A leucine on a helix rich in lysine and arginine marked the antibody's site on CRISPR-associated endoribonuclease Cas2 2 from Thermoprotei. Nothing was measured at the bench: all structures and effects on binding were a model's predictions.

Target sequence: MKLLVVYDVSDDSKRNKLANNLKKLGLERIQRSAFEGDIDSQRVKDLVRVVKLIVDTNTDIVHIIPLGIRDWERRIVIGREGLEEWLV

Starting Fv: VH: EVQLVQSGAEVKKPGSSVKVSCKASGGTSEFSESSWVRQAPGQGLEWMGVIYYNNGSINYAQKFQGRVTITADESTSTAYMELSSLRSEDTAVYYCARSYFNPELSEYVTYWGQGTLVTVSS VL: NFMLTQPHSVSESPGKTVTISCTRSSGSLDPFDVQWYQQRPGSAPTTVIYDDSNRASGVPDRFSGSIDSSSNSASLTISGLKTEDEADYYCQSEAINVPISVFGGGTKLTVL

Computed backbone of the complex, before any changes:
């Protein structure tokens, strides 16, 4: 399953902890507050738990969006080319 | 292995409060949460609330909002549940349950305390 | 919020198979959201199944959990029934987007 995870987390320490745990779950950063990756359905539950245990639901928001592979491949990227690996 | 030990049975008068403790021994997971669940005589399990230790969030069932207070002392690995304005229908066994989550192993393990009988009578 | 409905009681003979249902009243069951607990008389509950189908440590493989999205329900299946399986069984679900948890009403399993 392809996932896109986007977040707005106010506290720097919590935000860094979230990013580190998303990496441990096999997701890769694509923007400052966005990660993507392929994970199986059980790991989706693990991801949801990690988010619920890290973020403050009163001040933060996290979207976990399942995508089809074709949806991901058809994405349009506009902006800075500072991340040259995206040209592959 | 985790063991949860709760404080002893209590007999209370209507209108008073009770505070039940739940001490955990062991436990090594990075993430954990404690829930409080009660069971009136001959009835099913009723969820009261939860505390998430990593972010400090506390959530209560709407039925108990305003009467229940859940707290924790991390230095002693002890959770507390206080229920105020007691009524006879609050007579129940009160359980703590502590869940440990290890995302690296996809493990979610829940341990239960032995239960604390609270009897509310005049 | 929502309710979880279980049958009040089920019974079956030793060696047979029983299935206990747990139906959510409103909204869809989220994936990997259901736990099952066993409670023997006079004892605290113990976890049997977590995340729909994962057995807790020490639980025999004759216990299994499943989800049926078309009926919006979870099921606990116990095969090869033993007299020691006689207990009350509770399902529990928490919603992904709300900070609450709900127990089903419980099912008394009698092994005759």
């Amino acid at each position: 399953m392809k996932l896109l995870v986007v977040y707005d987390v106010s506290d720097d320490s919590k935000r860094n902890k979230l990013a580190n745990n998303l990496k441990k779950l096999g997701l890769e950063r694509i923007q400052r507050s966005a990660f993507e990756g392929d994970i199986d359905s059980q790991r989706v539950k693990d991801l949801v738990r990690v988010v619920k245990l890290i973020v403050d639901t009163n001040t933060d928001i996290v979207h976990i969006i399942p995508l089809g592979i074709r949806d991901w491949e058809r994405r349009i990227v506009i902006g800075r080319e500072g991340l040259e690996e995206w040209l592959v | 292995e985790v063991q949860l030990v709760q404080s002893g049975a209590e007999v209370k008068k209507p209108g008073s409060s009770v505070k039940v403790s739940c001490k955990a021994s062991g436990g090594t997971s990075e993430f954990s949460e404690s829930s409080w669940v009660r069971q009136a005589p001959g009835q099913g399990l009723e969820w009261m609330g939860v505390i998430y230790y990593n972010n400090g969030s506390i959530n209560y069932a709407q039925k108990f909002q305003g009467r229940v207070t859940i707290t924790a002392d991390e230095s002693t690995s002890t959770a507390y549940m206080e229920l105020s304005s007691l009524r006879s229908e609050d007579t129940a066994v009160y359980y703590c349950a502590r869940s440990y989550f290890n995302p690296e192993l996809s493990e979610y393990v829940t341990y239960w305390g032995q239960g604390t009988l609270v009897t509310v009578s005049s | 919020n929502f309710m979880l409905t279980q049958p009040h009681s089920v019974s079956e003979s030793p060696g047979k198979t029983v299935t206990i249902s747990c139906t959510r009243s409103s909204g869809s069951l989220d994936p990997f959201d259901v736990q099952w607990y066993q409670q023997r008389p006079g004892s605290a509950p113990t976890t049997v199944i977590y995340d729909d189908s994962n057995r807790a440590s020490g639980v025999p493989d004759r216990f299994s959990g499943s989800i049926d999205s078309s009926s919006n329900s979870a099921s606990l299946t116990i095969s090869g029934l033993k007299t020691e399986d006689e207990a009350d069984y509770y399902c529990q679900s928490e919603a992904i987007n709300v900070p609450i948890s709900v127990f089903g009403g419980g099912t008394k399993l009698t092994v005759l």

Numbering ran sequentially along each chain, and residues without a heavy-chain or light-chain label belonged to the target. Each variant was built on and compared with the best design so far, termed the reference.

The light-chain Phe32His variant was predicted to bind about as strongly as the starting reference. The CDR-L1 phenylalanine had rested against Ser41, Gln42 and Lys45, whereas histidine held no steady contact. The contacts did not explain why this loss was tolerated.

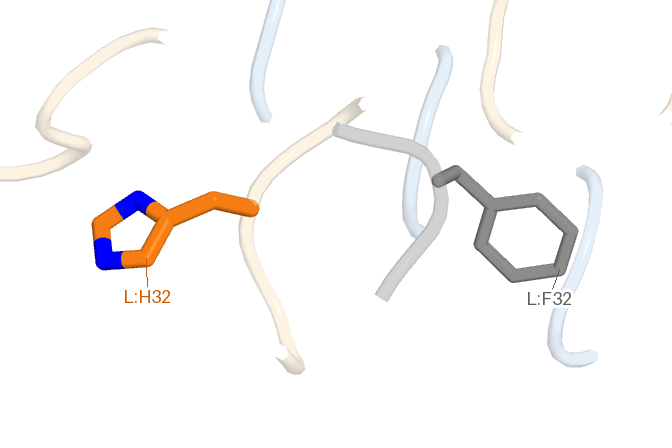
Light-chain Phe32His, with the old binder laid onto the new pose, the old side chain gray and the new orange; target residues, blue elsewhere, were too distant to draw. Here and below, any dashes link polar atoms that lie close in one sampled model; the description keeps to bonds found in a majority of the models.

Predicted binding strength for light-chain Asp51Ser was about level with the reference. This CDR-L2 swap gave up a salt bridge to Arg49 and a hydrogen bond to Gln42, but removed a negative charge near Asp46, which may have compensated.

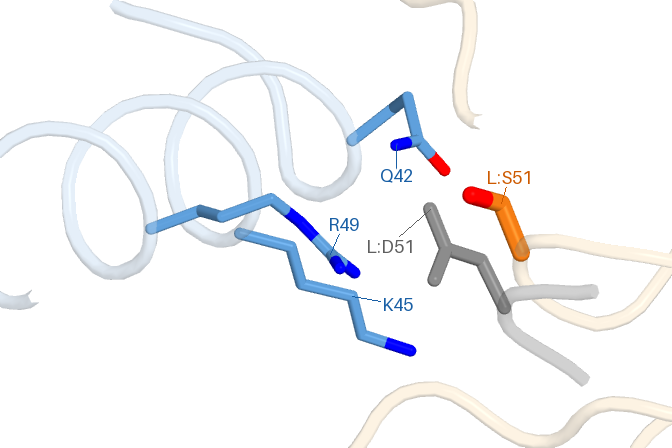
Light-chain Asp51Ser with target Gln42, Lys45 and Arg49.

Next to the reference, heavy-chain Phe31Leu was modelled to bind far better, and it was carried forward. Both side chains lay against Leu53 and Ile54, so the CDR-H1 contacts alone did not explain the gain. Adjustments elsewhere may have contributed, as heavy-chain Glu33, Asn54 and Pro103 now reached Leu53, Lys17 and Lys24, respectively.

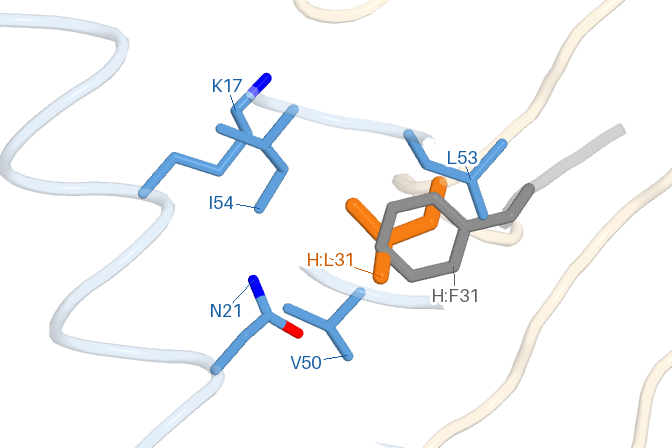
Heavy-chain Phe31Leu with target Lys17, Asn21, Val50, Leu53 and Ile54.

Versus the reference, heavy-chain Asn54His + heavy-chain Tyr108Phe + light-chain Glu94Lys was predicted to be much the weaker binder. Histidine kept Lys17 but lost Ile54, while phenylalanine still lay against Arg49. The lysine replaced an acid near Lys52, making charge repulsion a plausible cause, although no swap was isolated.

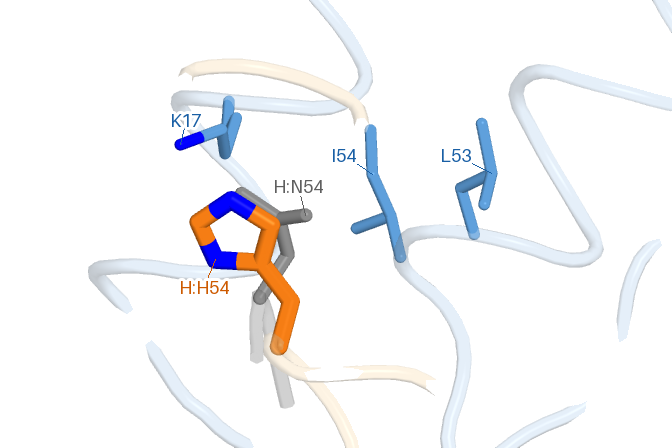
Heavy-chain Asn54His with target Lys17, Leu53 and Ile54.

For heavy-chain Asn54Glu + heavy-chain Glu104Asp + light-chain Phe32Val, computed affinity was compromised. The new glutamate formed a salt bridge with Lys17, but the shorter aspartate only grazed Lys24, and valine scarcely reached Lys45. Heavy-chain Leu31 also left Leu53 and Ile54, so lost packing may have outweighed the added charge pair.

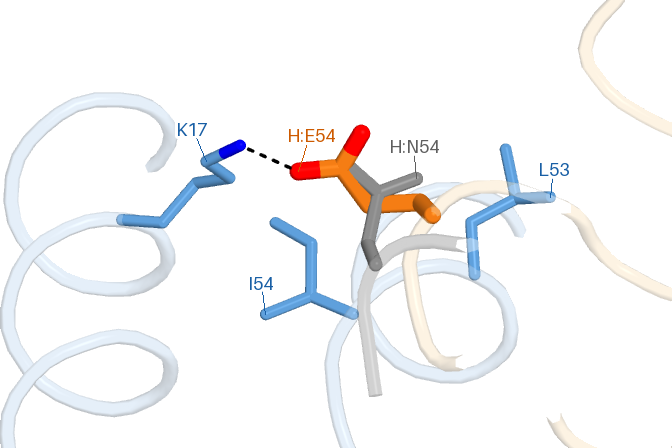
Heavy-chain Asn54Glu with target Lys17, Leu53 and Ile54.

Heavy-chain Asn54Gly + heavy-chain Phe101Trp + light-chain Ser53Lys severely impaired predicted binding, and the complex could not be modelled reliably. Heavy-chain Phe101 in CDR-H3 had sat among Asp46, Arg49, Val50 and Leu53, where tryptophan may have been too bulky. Removing the asparagine from Lys17 and Ile54, or adding lysine opposite a basic surface, could also have hurt.

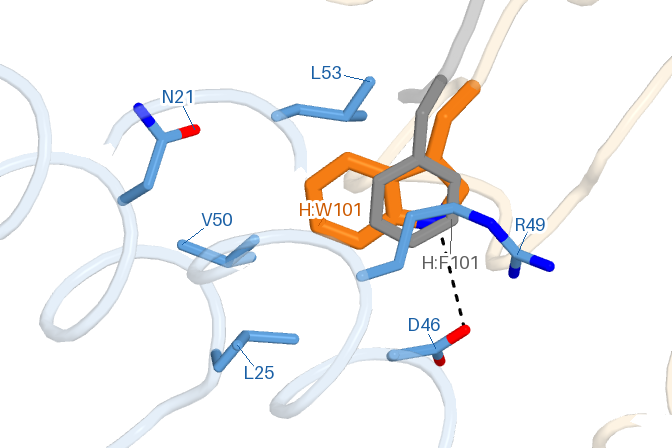
Heavy-chain Phe101Trp with target Asn21, Leu25, Asp46, Arg49, Val50 and Leu53.

When heavy-chain Asn54Gln + heavy-chain Ser57Gly was assessed, it was predicted to bind less strongly than the reference. Glutamine exchanged packing against Lys17 and Ile54 for a hydrogen bond to Lys17. Glycine lost a marginal contact with Asp56 and may have loosened CDR-H2.

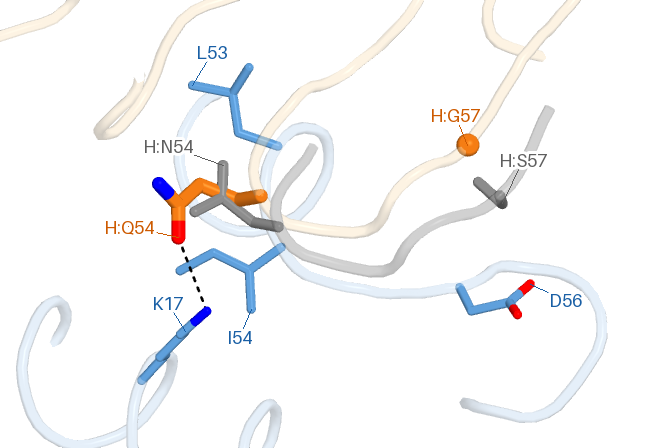
Heavy-chain Asn54Gln + heavy-chain Ser57Gly with target Lys17, Leu53, Ile54 and Asp56.

Computed binding strength for light-chain Asp51Thr + light-chain Asn54Gly seemed level with the reference. The original salt bridge to Arg49 and hydrogen bond to Gln42 disappeared. However, light-chain Asp33 paired with Arg49 and light-chain Asp52 with Lys45, suggesting that neighbouring acids could stand in.

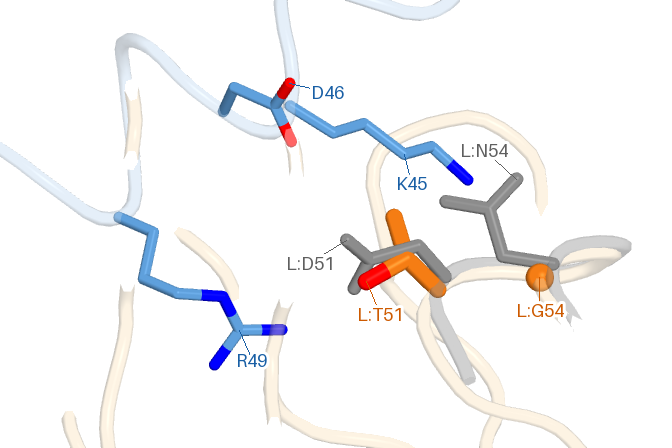
Light-chain Asp51Thr + light-chain Asn54Gly, with the old binder laid onto the new pose, beside target Lys45, Asp46 and Arg49.

Compared with the reference, heavy-chain Glu30Lys + heavy-chain Tyr108Ser + light-chain Asp51Asn was expected to bind far worse, and no dependable pose emerged. The swaps removed both an aromatic ring and a salt bridge from Arg49 and placed a positive charge near Lys24. Their separate costs were unresolved, although losing that light-chain acid had previously been tolerated.

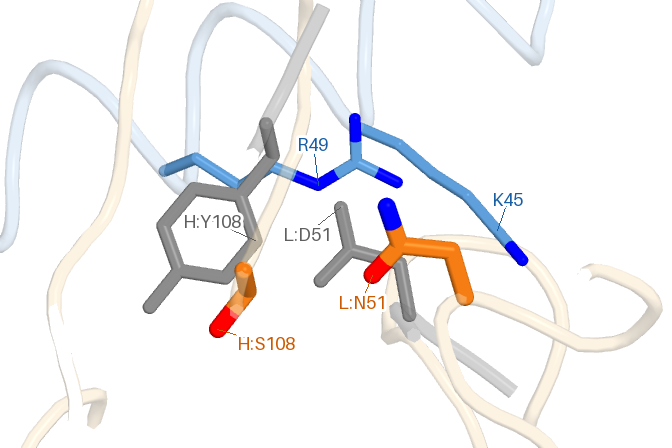
Light-chain Asp51Asn + heavy-chain Tyr108Ser with target Lys45 and Arg49.

Against the reference, light-chain Phe32Val alone was modelled as the weaker binder. The ring's packing on Lys45 gave way to glancing contacts with Lys45 and Lys52. Since histidine had earlier lost contact without penalty, valine's branched shape or the changed background may have mattered.

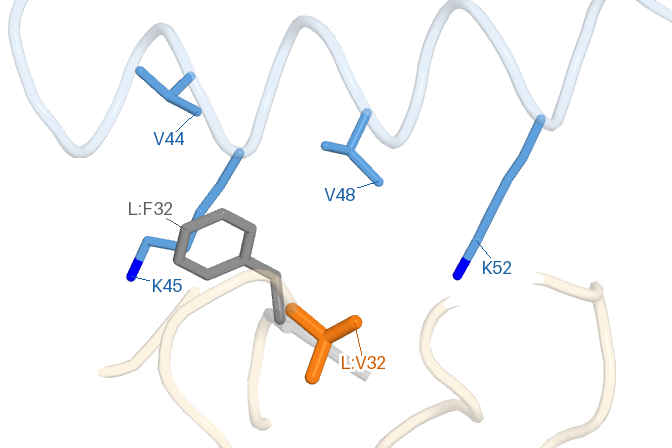
Light-chain Phe32Val with target Val44, Lys45, Val48 and Lys52.

For light-chain Ile96Asp, predicted affinity was greatly compromised, leaving the binding pose uncertain. The CDR-L3 isoleucine had only brushed Val48 and Lys52, too little to explain the loss directly. A carboxylate may have been costly beside nonpolar Val48, or may have disturbed the loop.

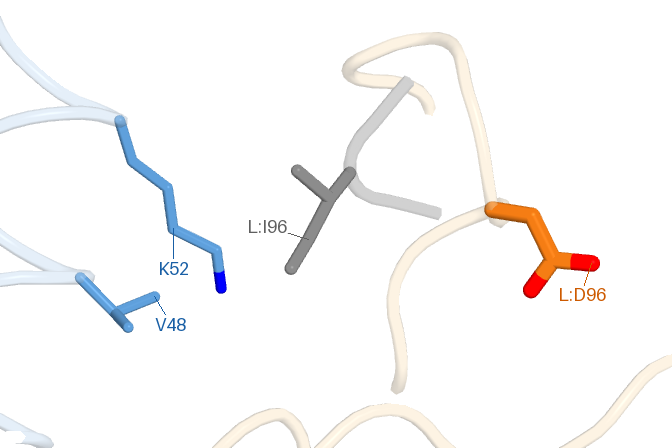
Light-chain Ile96Asp, laid onto the earlier design's pose, with target Val48 and Lys52.

Heavy-chain Tyr52Val hardly moved predicted binding, and the reference stood. Valine preserved the CDR-H2 contact with Leu53, suggesting that a smaller nonpolar group sufficed there. Elsewhere, lost heavy-chain packing on Lys17, Lys24 and Leu25 accompanied new light-chain salt bridges to Lys45 and Arg49.

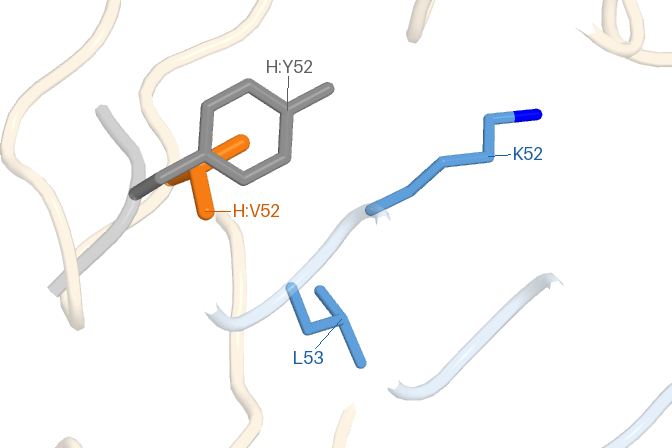
Heavy-chain Tyr52Val with target Lys52 and Leu53.

On assessment, heavy-chain Pro103Leu was predicted to bind more strongly than the reference, which it replaced. Proline in CDR-H3 had touched Lys24, Leu25 and Val50. Leucine lay against Asn21, Lys24 and Leu25 and retained the backbone hydrogen bond to Arg43, so its longer nonpolar side chain probably covered that helical surface better.

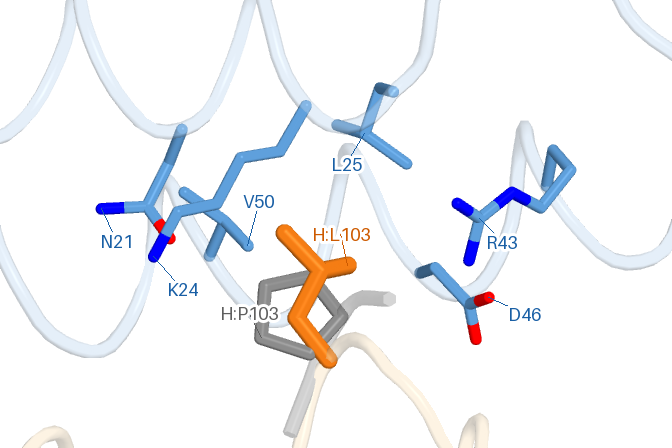
Heavy-chain Pro103Leu with target Asn21, Lys24, Leu25, Arg43, Asp46 and Val50.

Modelled binding strength for heavy-chain Ser57Gln + light-chain Pro31Trp + light-chain Phe32Val was higher than for the reference, and all three swaps were kept. Where serine had grazed Asp56, glutamine hydrogen-bonded to Thr57. Tryptophan reached a hydrophobic patch of Val44, Ile64 and Pro66 that proline had not engaged, while valine surrendered packing on Val44, Lys45 and Val48. Because valine alone had been unfavourable, the gain probably came from one or both of its partners.

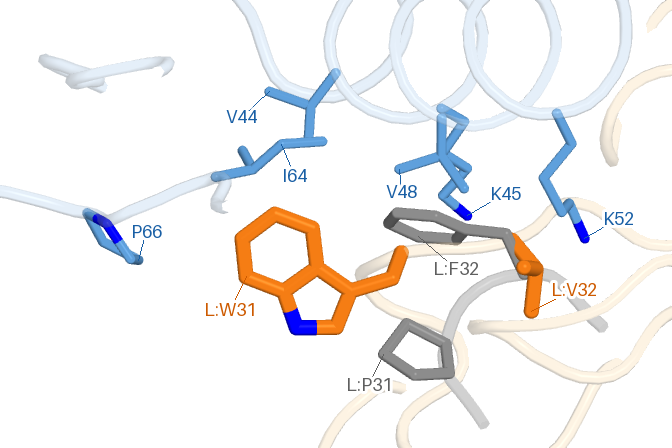
Light-chain Phe32Val + light-chain Pro31Trp with target Val44, Lys45, Val48, Lys52, Ile64 and Pro66.

Next to this reference, heavy-chain Tyr108Phe + light-chain Asp52Tyr was computed to bind worse. Packing on Arg49 and Lys45 survived, but the first swap removed a hydrogen bond to Arg49 and the second a salt bridge to Lys45. Contact alone apparently did not replace polar pairing with these basic residues.

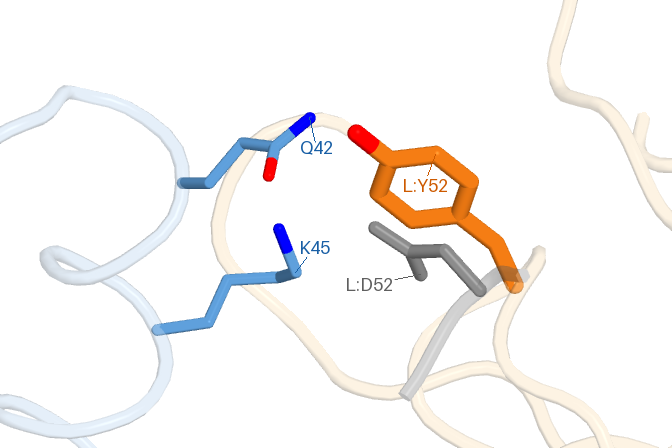
Light-chain Asp52Tyr with target Gln42 and Lys45.

Versus the reference, heavy-chain Leu31Phe + light-chain Asp33Ser was predicted to be the stronger binder, and both swaps were retained. The restored phenylalanine added Lys17 and Asn21 to leucine's contacts with Val50, Leu53 and Ile54. Serine replaced the salt bridge to Arg49 with a hydrogen bond, perhaps relieving repulsion from Asp46. Given leucine's earlier advantage, either the preference had shifted with the surrounding interface or serine outweighed a cost of the reversion.

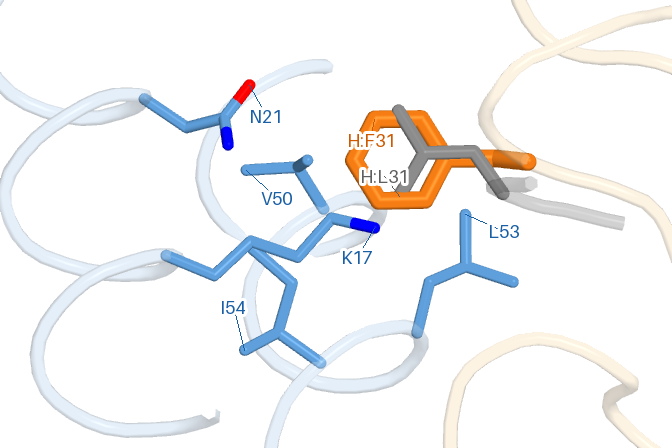
Heavy-chain Leu31Phe with target Lys17, Asn21, Val50, Leu53 and Ile54.

For heavy-chain Asn55Val + heavy-chain Gln57Thr + light-chain Gln35Trp, expected affinity was reduced. Valine touched Lys14 and Ile54 but could not reproduce asparagine's hydrogen bonds to the backbone of Lys52, Leu53 and Val55, and threonine lost hold of Thr57. Tryptophan, like the glutamine before it, scarcely met Arg49, which pointed to the CDR-H2 swaps as the likelier cause.

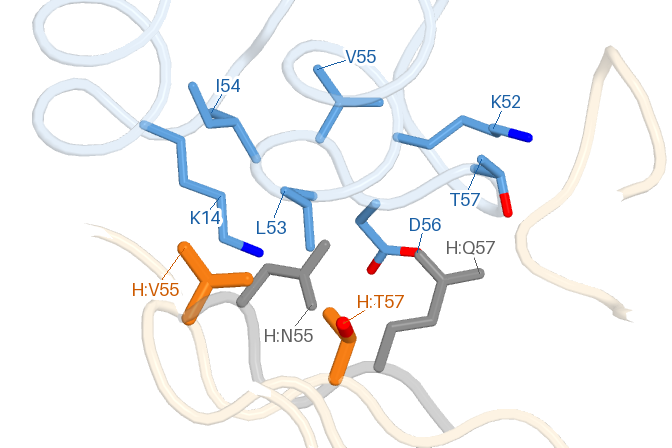
Heavy-chain Asn55Val + heavy-chain Gln57Thr with target Lys14 and the stretch from Lys52 to Thr57.

The best design overall differed from the start by heavy-chain Ser57Gln + Pro103Leu and light-chain Pro31Trp + Phe32Val + Asp33Ser. It was predicted to bind far better than the start, through a confidently modelled interface.

Final Fv: VH: EVQLVQSGAEVKKPGSSVKVSCKASGGTSEFSESSWVRQAPGQGLEWMGVIYYNNGQINYAQKFQGRVTITADESTSTAYMELSSLRSEDTAVYYCARSYFNLELSEYVTYWGQGTLVTVSS VL: NFMLTQPHSVSESPGKTVTISCTRSSGSLDWVSVQWYQQRPGSAPTTVIYDDSNRASGVPDRFSGSIDSSSNSASLTISGLKTEDEADYYCQSEAINVPISVFGGGTKLTVL

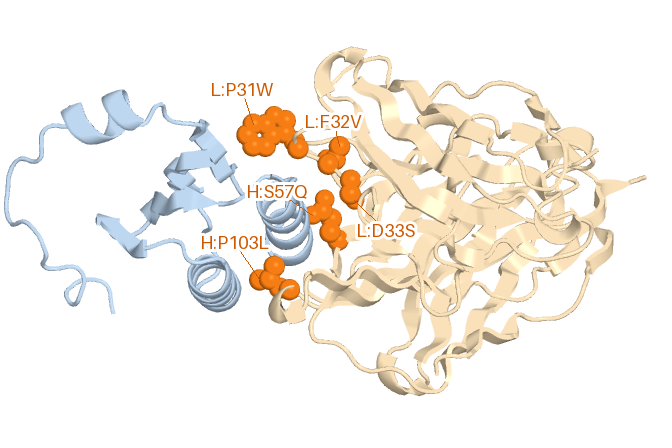
The final complex, with the target pale blue, the binder pale orange and side chains differing from the start as orange spheres.

Taken together, the predictions favoured nonpolar cover of Val50, Leu53 and the helix bearing Leu25, supplied by heavy-chain Phe101, heavy-chain Leu103 and, depending on context, leucine or phenylalanine at heavy-chain position 31. Light-chain Trp31 extended this cover to Val44, Ile64 and Pro66, although its contribution was never isolated. Around these patches, the preferred design used amides at heavy-chain positions 54, 55 and 57 to hydrogen-bond with Lys17, the backbone around Leu53, and Thr57. Acids at heavy-chain positions 30 and 104 and light-chain positions 52 and 94 met the target's lysines, while heavy-chain Tyr108 lay against Arg49.

Near Asp46, small neutral polar side chains were acceptable alternatives to acids, and heavy-chain position 52 tolerated valine. The predictions argued against aspartate at light-chain position 96 and against valine at light-chain position 32 on its own. With less certainty, because those swaps came in groups, they also disfavoured adding lysines opposite this basic site, enlarging heavy-chain Phe101 and removing the CDR-H2 amides.